Interviewer: The target is K1 capsule-specific polysaccharide lyase C-terminal domain-containing protein, possibly just one domain of it: MRASKERDYDIAPSGTFVCNGTTAVTVANDEVKLESHILITLNTVGGTVGALPAIKTKTAGTGFTVAGTASDTSTYNYVIL

The starting design is a 78-residue minibinder: MSKKEAIKEFLKNAEEVQKSGDVDKMISLLENALKNGLIPPIFTNEVKQLKKDPSPALIKQGNQTITWIKSITKDELS

Backbone model:
């Protein structure tokens, strides 16, 4: 449930992934829920940076997939709210 | 400044920044959001990279981040 960002920031599940251009990358995280908001922000530039990667699928209890823009191999942080 | 006052200030300034496209104001807006706890600290690297290289791509990412902050902070006001 996404009720309030204030309570979730200190204990919110987080991690990183390396973008693979437009090819979807699987990120395993068992805290994912279908109603989760997954926020993505740049950690380290790689390749050609474009728009923030987009969530393609979410699978409750398993993880999510995410795809970026052509040739972007940057590392991104994510947080599940 | 209270959290709700910080949100109201952010929403007002975000509208102006996204309309004008002023990169310096965008950076300040995001830095203030971090300082006021409106976004998680992991957004610090995005702001650092934007300050280092305010390219069209990183400006686009900054706008995407502002849009997200507007969405979550409006929920807190209602």
């Amino acid at each position: 449930m996404r009720a309030s960002k204030e309570r979730d920031y200190d204990i919110a599940p987080s991690g990183t992934f390396v973008c693979n251009g437009t090819t979807a990358v699987t990120v395993a995280n068992d805290e994912v829920k279908l109603e989760s908001h997954i926020l993505i922000t740049l950690n380290t530039v790689g390749g050609t940076v474009g728009a923030l990667p987009a969530i393609k699928t979410k699978t409750a209890g398993t993880g999510f997939t995410v795809a970026g823009t052509a040739s972007d191999t940057s590392t991104y942080n994510y947080v599940i709210l | 400044m209270s959290k709700k006052e910080a949100i109201k200030e952010f929403l007002k300034n975000a509208e102006e920044v996204q309309k004008s496209g002023d990169v310096d104001k965008m950076i300040s807006l995001l830095e203030n959001a971090l300082k006021n706890g409106l976004i998680p600290p992991i957004f610090t690297n995005e702001v650092k990279q934007l300050k280092k290289d305010p390219s069209p791509a990183l400006i686009k990412q900054g706008n995407q981040t502002i849009t997200w902050i507007k969405s979550i902070t409006k929920d807190e006001l209602s």

Where do they meet?

Designer: Mostly along target strands. Binder helix 3 lies against target L39, T41, L42, N43, N77 and V79, while the loop before it reaches target Y9. Helix 4 meets the target's V49 to L52 loop, plus L39 and Y76. The complexes are models, so every structure and binding outcome is predicted rather than measured.

Interviewer: Take the start as the reference, our running best. What do the binder edits I42K, F43I, T65I and W68P do?

Designer: The mutant ranks far worse, with no reliable placement on the target. Lysine puts a charge where isoleucine rested on target T41, N77 and V79, and proline could disrupt helix 4. Either is a plausible cause.

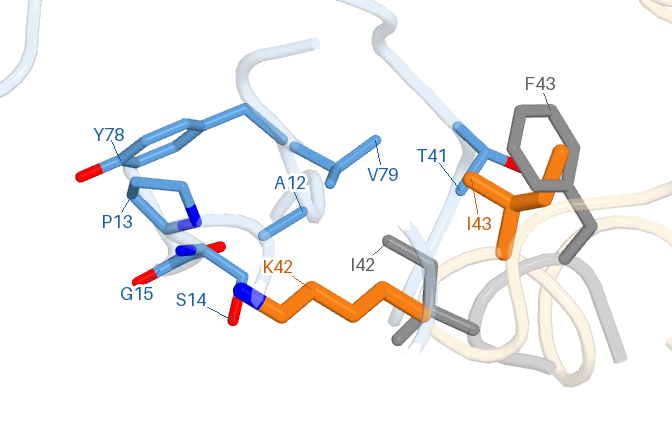
I42K and F43I overlaid on the earlier pose near target T41, Y78 and V79, with old side chains gray, new ones orange and target residues blue. Throughout, dashed lines are the polar contacts of just the one model drawn; the discussion ignores those that don't recur across predictions.

Interviewer: And K3R, N45D, E46Q and Q49F?

Designer: They are predicted to improve binding, so this mutant becomes the reference. In helix 3, F49 covers target L42 and N43, where glutamine met only L42. That extra coverage may outweigh what goes: position 45 stops resting on target N43, and 46 loses its hydrogen bond to T41. R3, in helix 1, reaches target K5 despite their like charges.

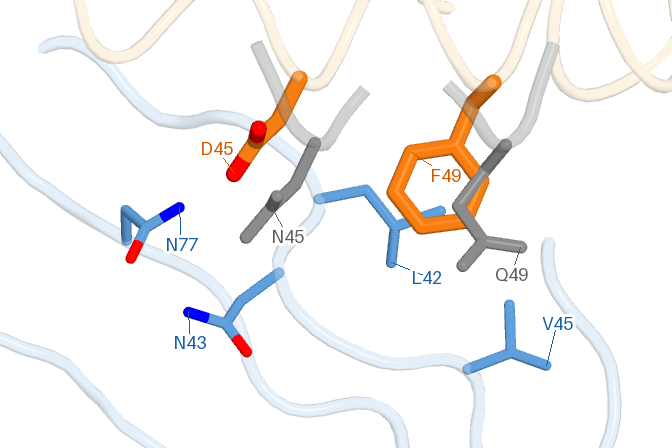
Q49F and N45D beside target L42, N43, V45 and N77.

Interviewer: What about A57V with W68K?

Designer: This ranks better, and both edits carry forward. The helix 4 positions keep their partners: target V49 and G50 for 57, and L39 for 68, where lysine's carbon chain apparently can replace a ring. Binder I42 gains contact with target L39 and I40 and a backbone hydrogen bond to T41, suggesting that helix 3 seats more closely.

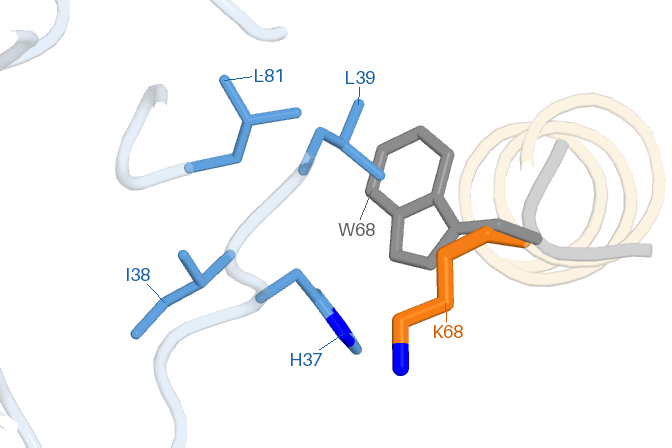
W68K near target H37, L39 and L81.

Interviewer: How does the mutant with R3Q, P40G, D45A and E76R fare?

Designer: It ranks much worse. The binder's loop proline now lies against target Y9, L39, V79 and L81, a largely hydrophobic patch that glycine leaves uncovered. Alanine cannot keep the hydrogen bond D45 has formed with target N77, and binder I42 loses contacts too.

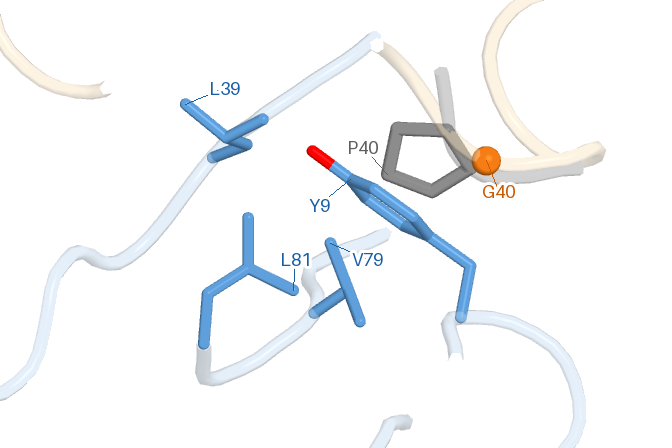
P40G against target Y9, L39, V79 and L81.

Interviewer: Suppose we take P40I, D45S, L58D and I72L.

Designer: Predicted binding is badly impaired, and the complex is too uncertain to read. Isoleucine is hydrophobic but lacks proline's rigid ring, serine may fall short of target N77, and D58 puts a charge near target L42 and V49.

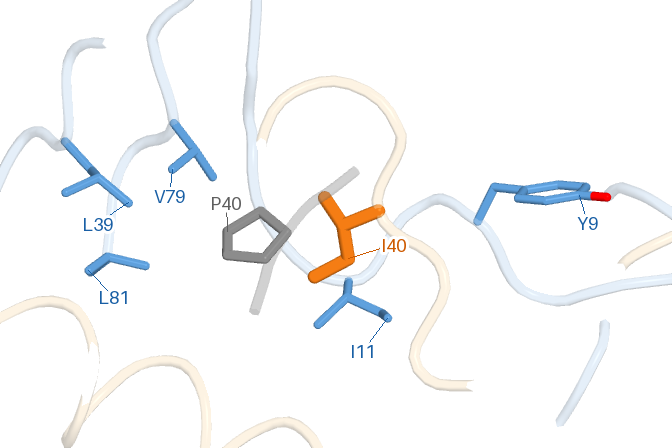
P40I among target Y9, L39, V79 and L81.

Interviewer: What happens with F43Y and F49E?

Designer: That pair ranks far below the reference, without a dependable pose. Both make helix 3 more polar, adding a hydroxyl to the ring on target L39 and T41 and replacing the ring on L42, N43 and V45 with a carboxylate. Burying either group could be costly.

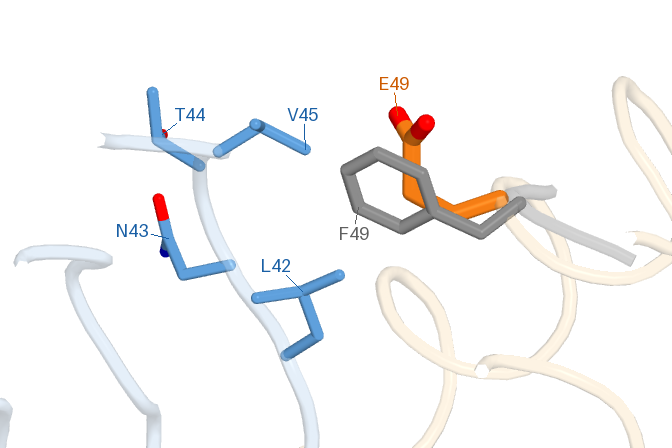
F49E overlaid on the earlier pose, by target L42, N43 and V45.

Interviewer: And three leucines, I39L, Q46L and Q64L?

Designer: They are predicted to impair binding. The loop edit still only grazes target Y9, and L46 retains little of glutamine's contact with T41. In helix 4, L64 still touches target L52 but cannot hydrogen bond to its backbone. Binder I42 also loses its backbone bond to T41.

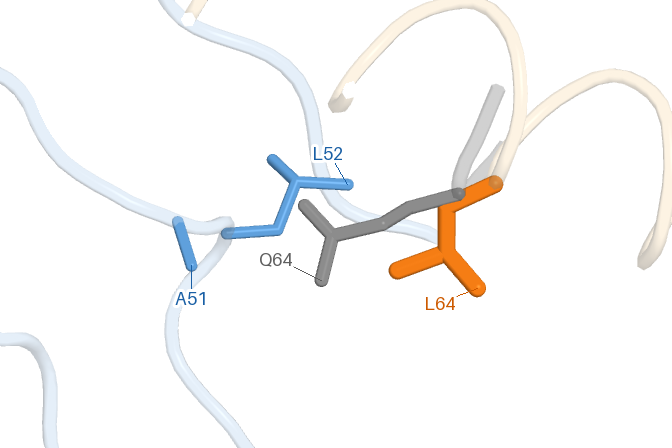
Q64L beside target A51 and L52.

Interviewer: Where do D45S, K60L and I72F land?

Designer: They rank far worse, and no trustworthy complex emerges. The edits disturb D45's bond to target N77, K60's contact with A51, and I72's place against R7, H37 and L39. Phenylalanine may crowd that spot, but the cause is unresolved.

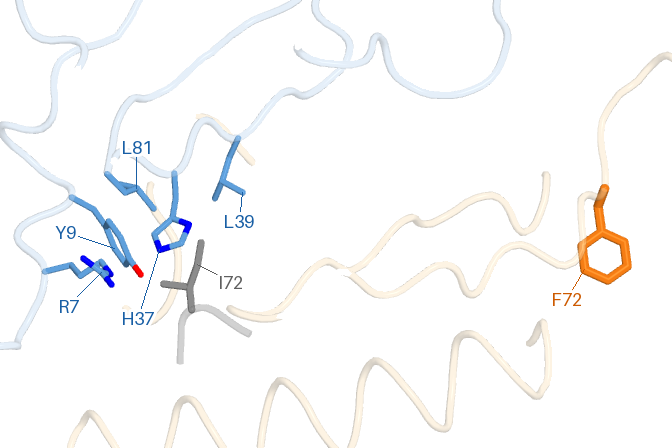
I72F overlaid on the earlier pose, near target R7, H37 and L39.

Interviewer: How about I42V, Q46L and F49Y?

Designer: Predicted binding suffers greatly. Valine, one carbon shorter, keeps target T41 and N77 but loses L39, I40, Y78 and V79, and L46 only brushes T41 and L42. Y49 gains hydrogen bonds to the backbone of target N43 and V45, apparently too little compensation.

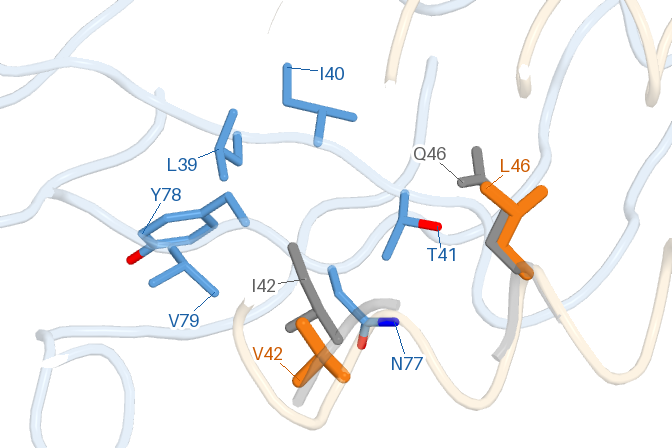
I42V and Q46L by target L39, T41, N77 and V79.

Interviewer: And I42V with F49Q and V57A?

Designer: This mutant ranks worse. V42 touches only target N77, and A57 keeps V49 but loses G50. Q49 gives up target V45 while bonding to the N43 backbone. Binder D45 and Q46 also gain hydrogen bonds, yet these do not seem to replace the lost packing.

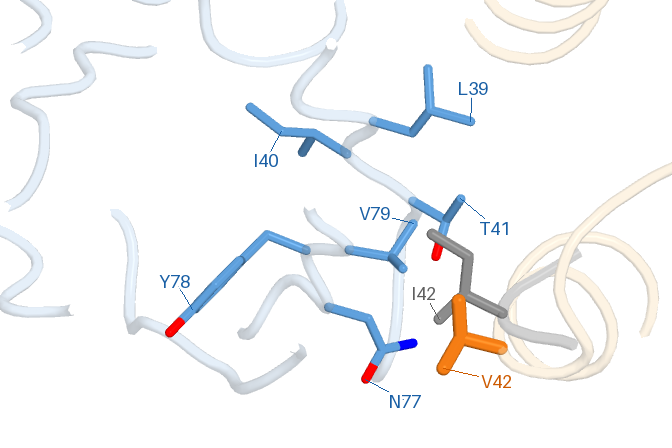
I42V near target T41, N77 and V79.

Interviewer: What comes of I42E, Q61E and I72D?

Designer: They are predicted to impair binding severely, and the binder shifts its pose. E42 holds only target N77, and D72 loses steady contact. So does E61, whereas glutamine bonded to target Y76 and the G50 backbone. A carboxylate cannot donate hydrogen bonds as an amide does, and likely suits the two isoleucine sites poorly.

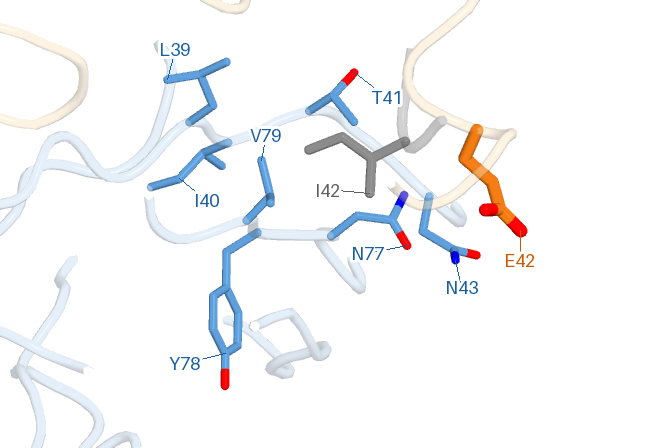
I42E near target T41, N43, N77 and V79.

Interviewer: Consider N13D, V57A and T65N.

Designer: The mutant ranks better and takes over as the reference. In helix 4, threonine only skimmed the target, whereas N65 hydrogen bonds to the backbone of target I40. That is a plausible source of the gain, though not isolated. A57 keeps target V49 and G50, and position 13, in helix 1, has no steady contact either way.

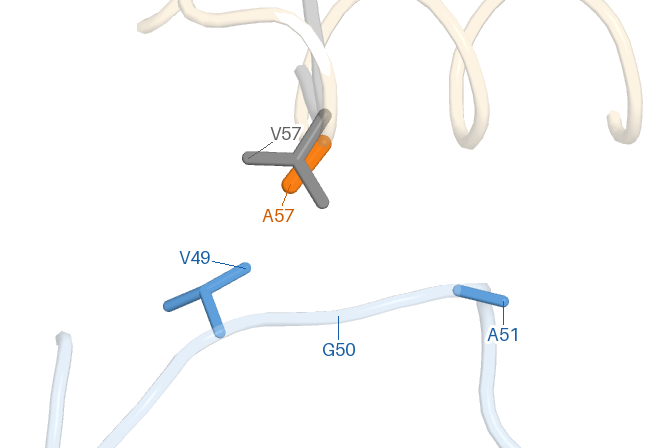
V57A beside target V49, G50 and A51.

Interviewer: What of I42L, F43R, A57F and E76D?

Designer: The ranking is much worse, with no credible docking. Leucine changes the branching at the well-packed position 42, arginine brings charge toward target L39, and phenylalanine adds bulk against V49 and G50. Any might spoil the fit.

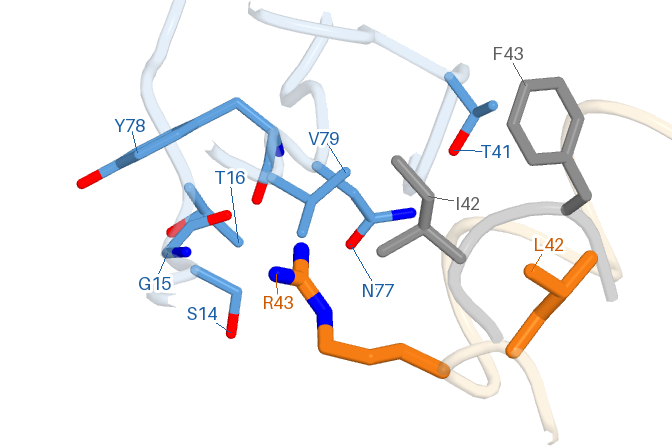
I42L and F43R overlaid on the earlier pose, near target T41, N77 and V79.

Interviewer: And A57L, N65Y and K68Y?

Designer: Together they rank far worse, which their own contacts don't explain. L57 and Y68 keep their partners, and Y65 retains a bond to the target I40 backbone while packing against I40, T41 and L52. The added bulk may shift the binder, since its P40, Q46 and K60 lose target L39, T41 and A51 respectively.

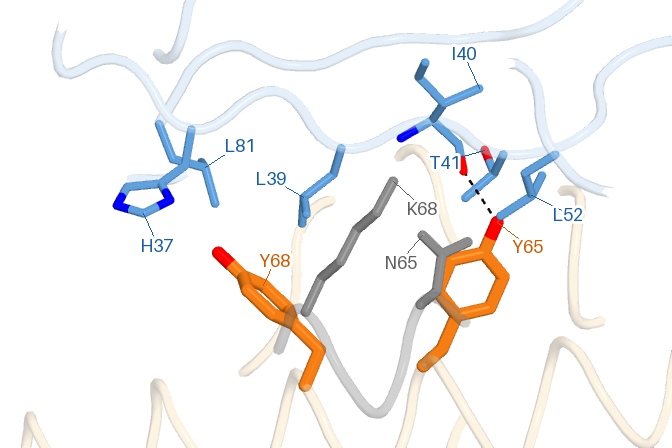
N65Y and K68Y near target L39, I40, T41 and L52.

Interviewer: How do P41F, I42F, F43T and F49D turn out?

Designer: Predicted binding falls sharply, leaving no pose to rely on. In helix 3, large rings replace the proline on target Y9 and the isoleucine across the strands, while small polar groups replace both phenylalanines. Crowding and lost hydrophobic cover could each contribute.

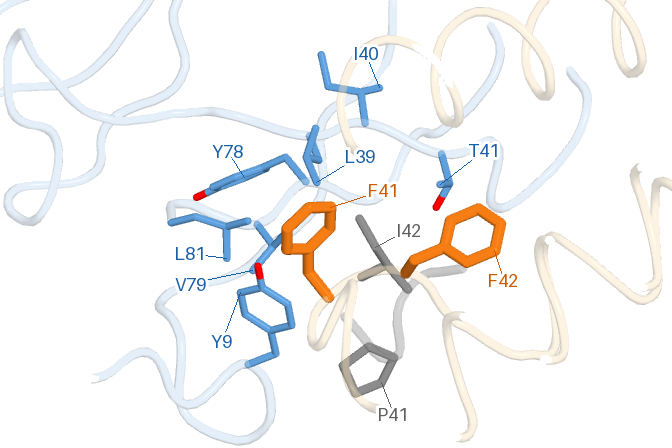
I42F and P41F overlaid on the earlier pose, near target Y9, T41 and V79.

Interviewer: What about R3N, I42V, F49L and N65H?

Designer: They rank worse. N3 loses a faint contact with target Y9. V42 makes backbone bonds to target T41 and N77 but loses L39, I40 and Y78, and L49 reaches only L42. H65 touches target T41 and L52 without the bond to I40. New bonds elsewhere again seem not to offset thinner packing.

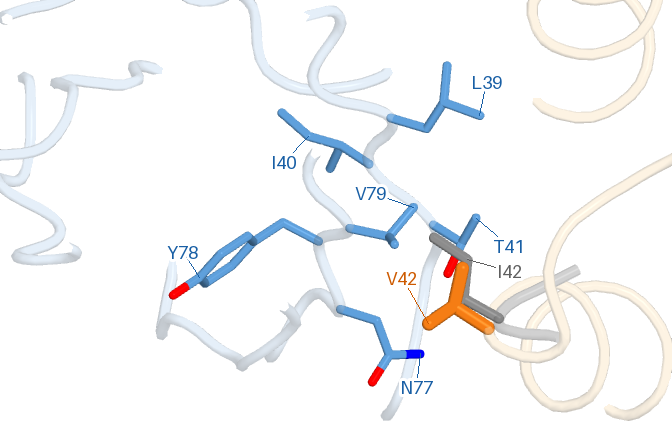
I42V by target L39, T41, N77 and V79.

Interviewer: Which design is best overall?

Designer: The reference carrying K3R, N13D, N45D, E46Q, Q49F, T65N and W68K. It ranks far better than the start, with a confidently predicted interface: MSRKEAIKEFLKDAEEVQKSGDVDKMISLLENALKNGLIPPIFTDQVKFLKKDPSPALIKQGNQNITKIKSITKDELS

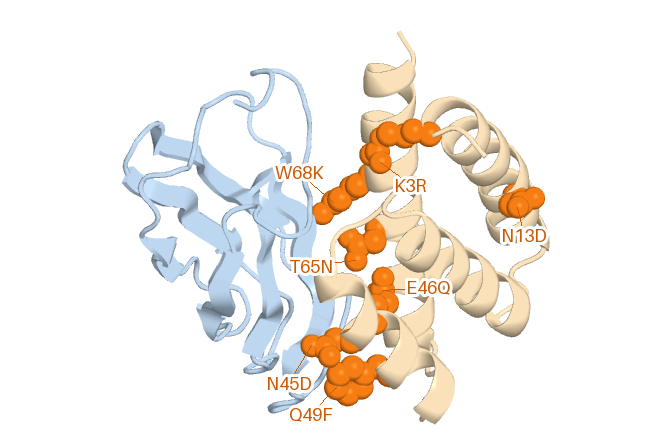
The final complex, target pale blue and binder pale orange, with side chains that differ from the start as orange spheres.

Interviewer: So what does this target want?

Designer: The predictions favor shaped hydrophobic cover of its strands: binder P40 on target Y9, L39, V79 and L81, I42 across L39 to T41 and N77 to V79, F43 on L39 and T41, and F49 on L42, N43 and V45. They also favor polar partners: binder D45 for target N77, Q61 for G50 and Y76, Q64 for the L52 backbone, and N65 for the I40 backbone. In helix 4, alanine or valine fits at 57, lysine serves at 68, and I72 covers target H37 and L39.

The edits came in groups, so individual credit is uncertain. Still, the predictions argue against replacing binder P40, I42 or F43, putting charge at 49 or 72, or adding bulky side chains at 57 and 65. Extra hydrogen bonds appear to be a poor trade for lost packing.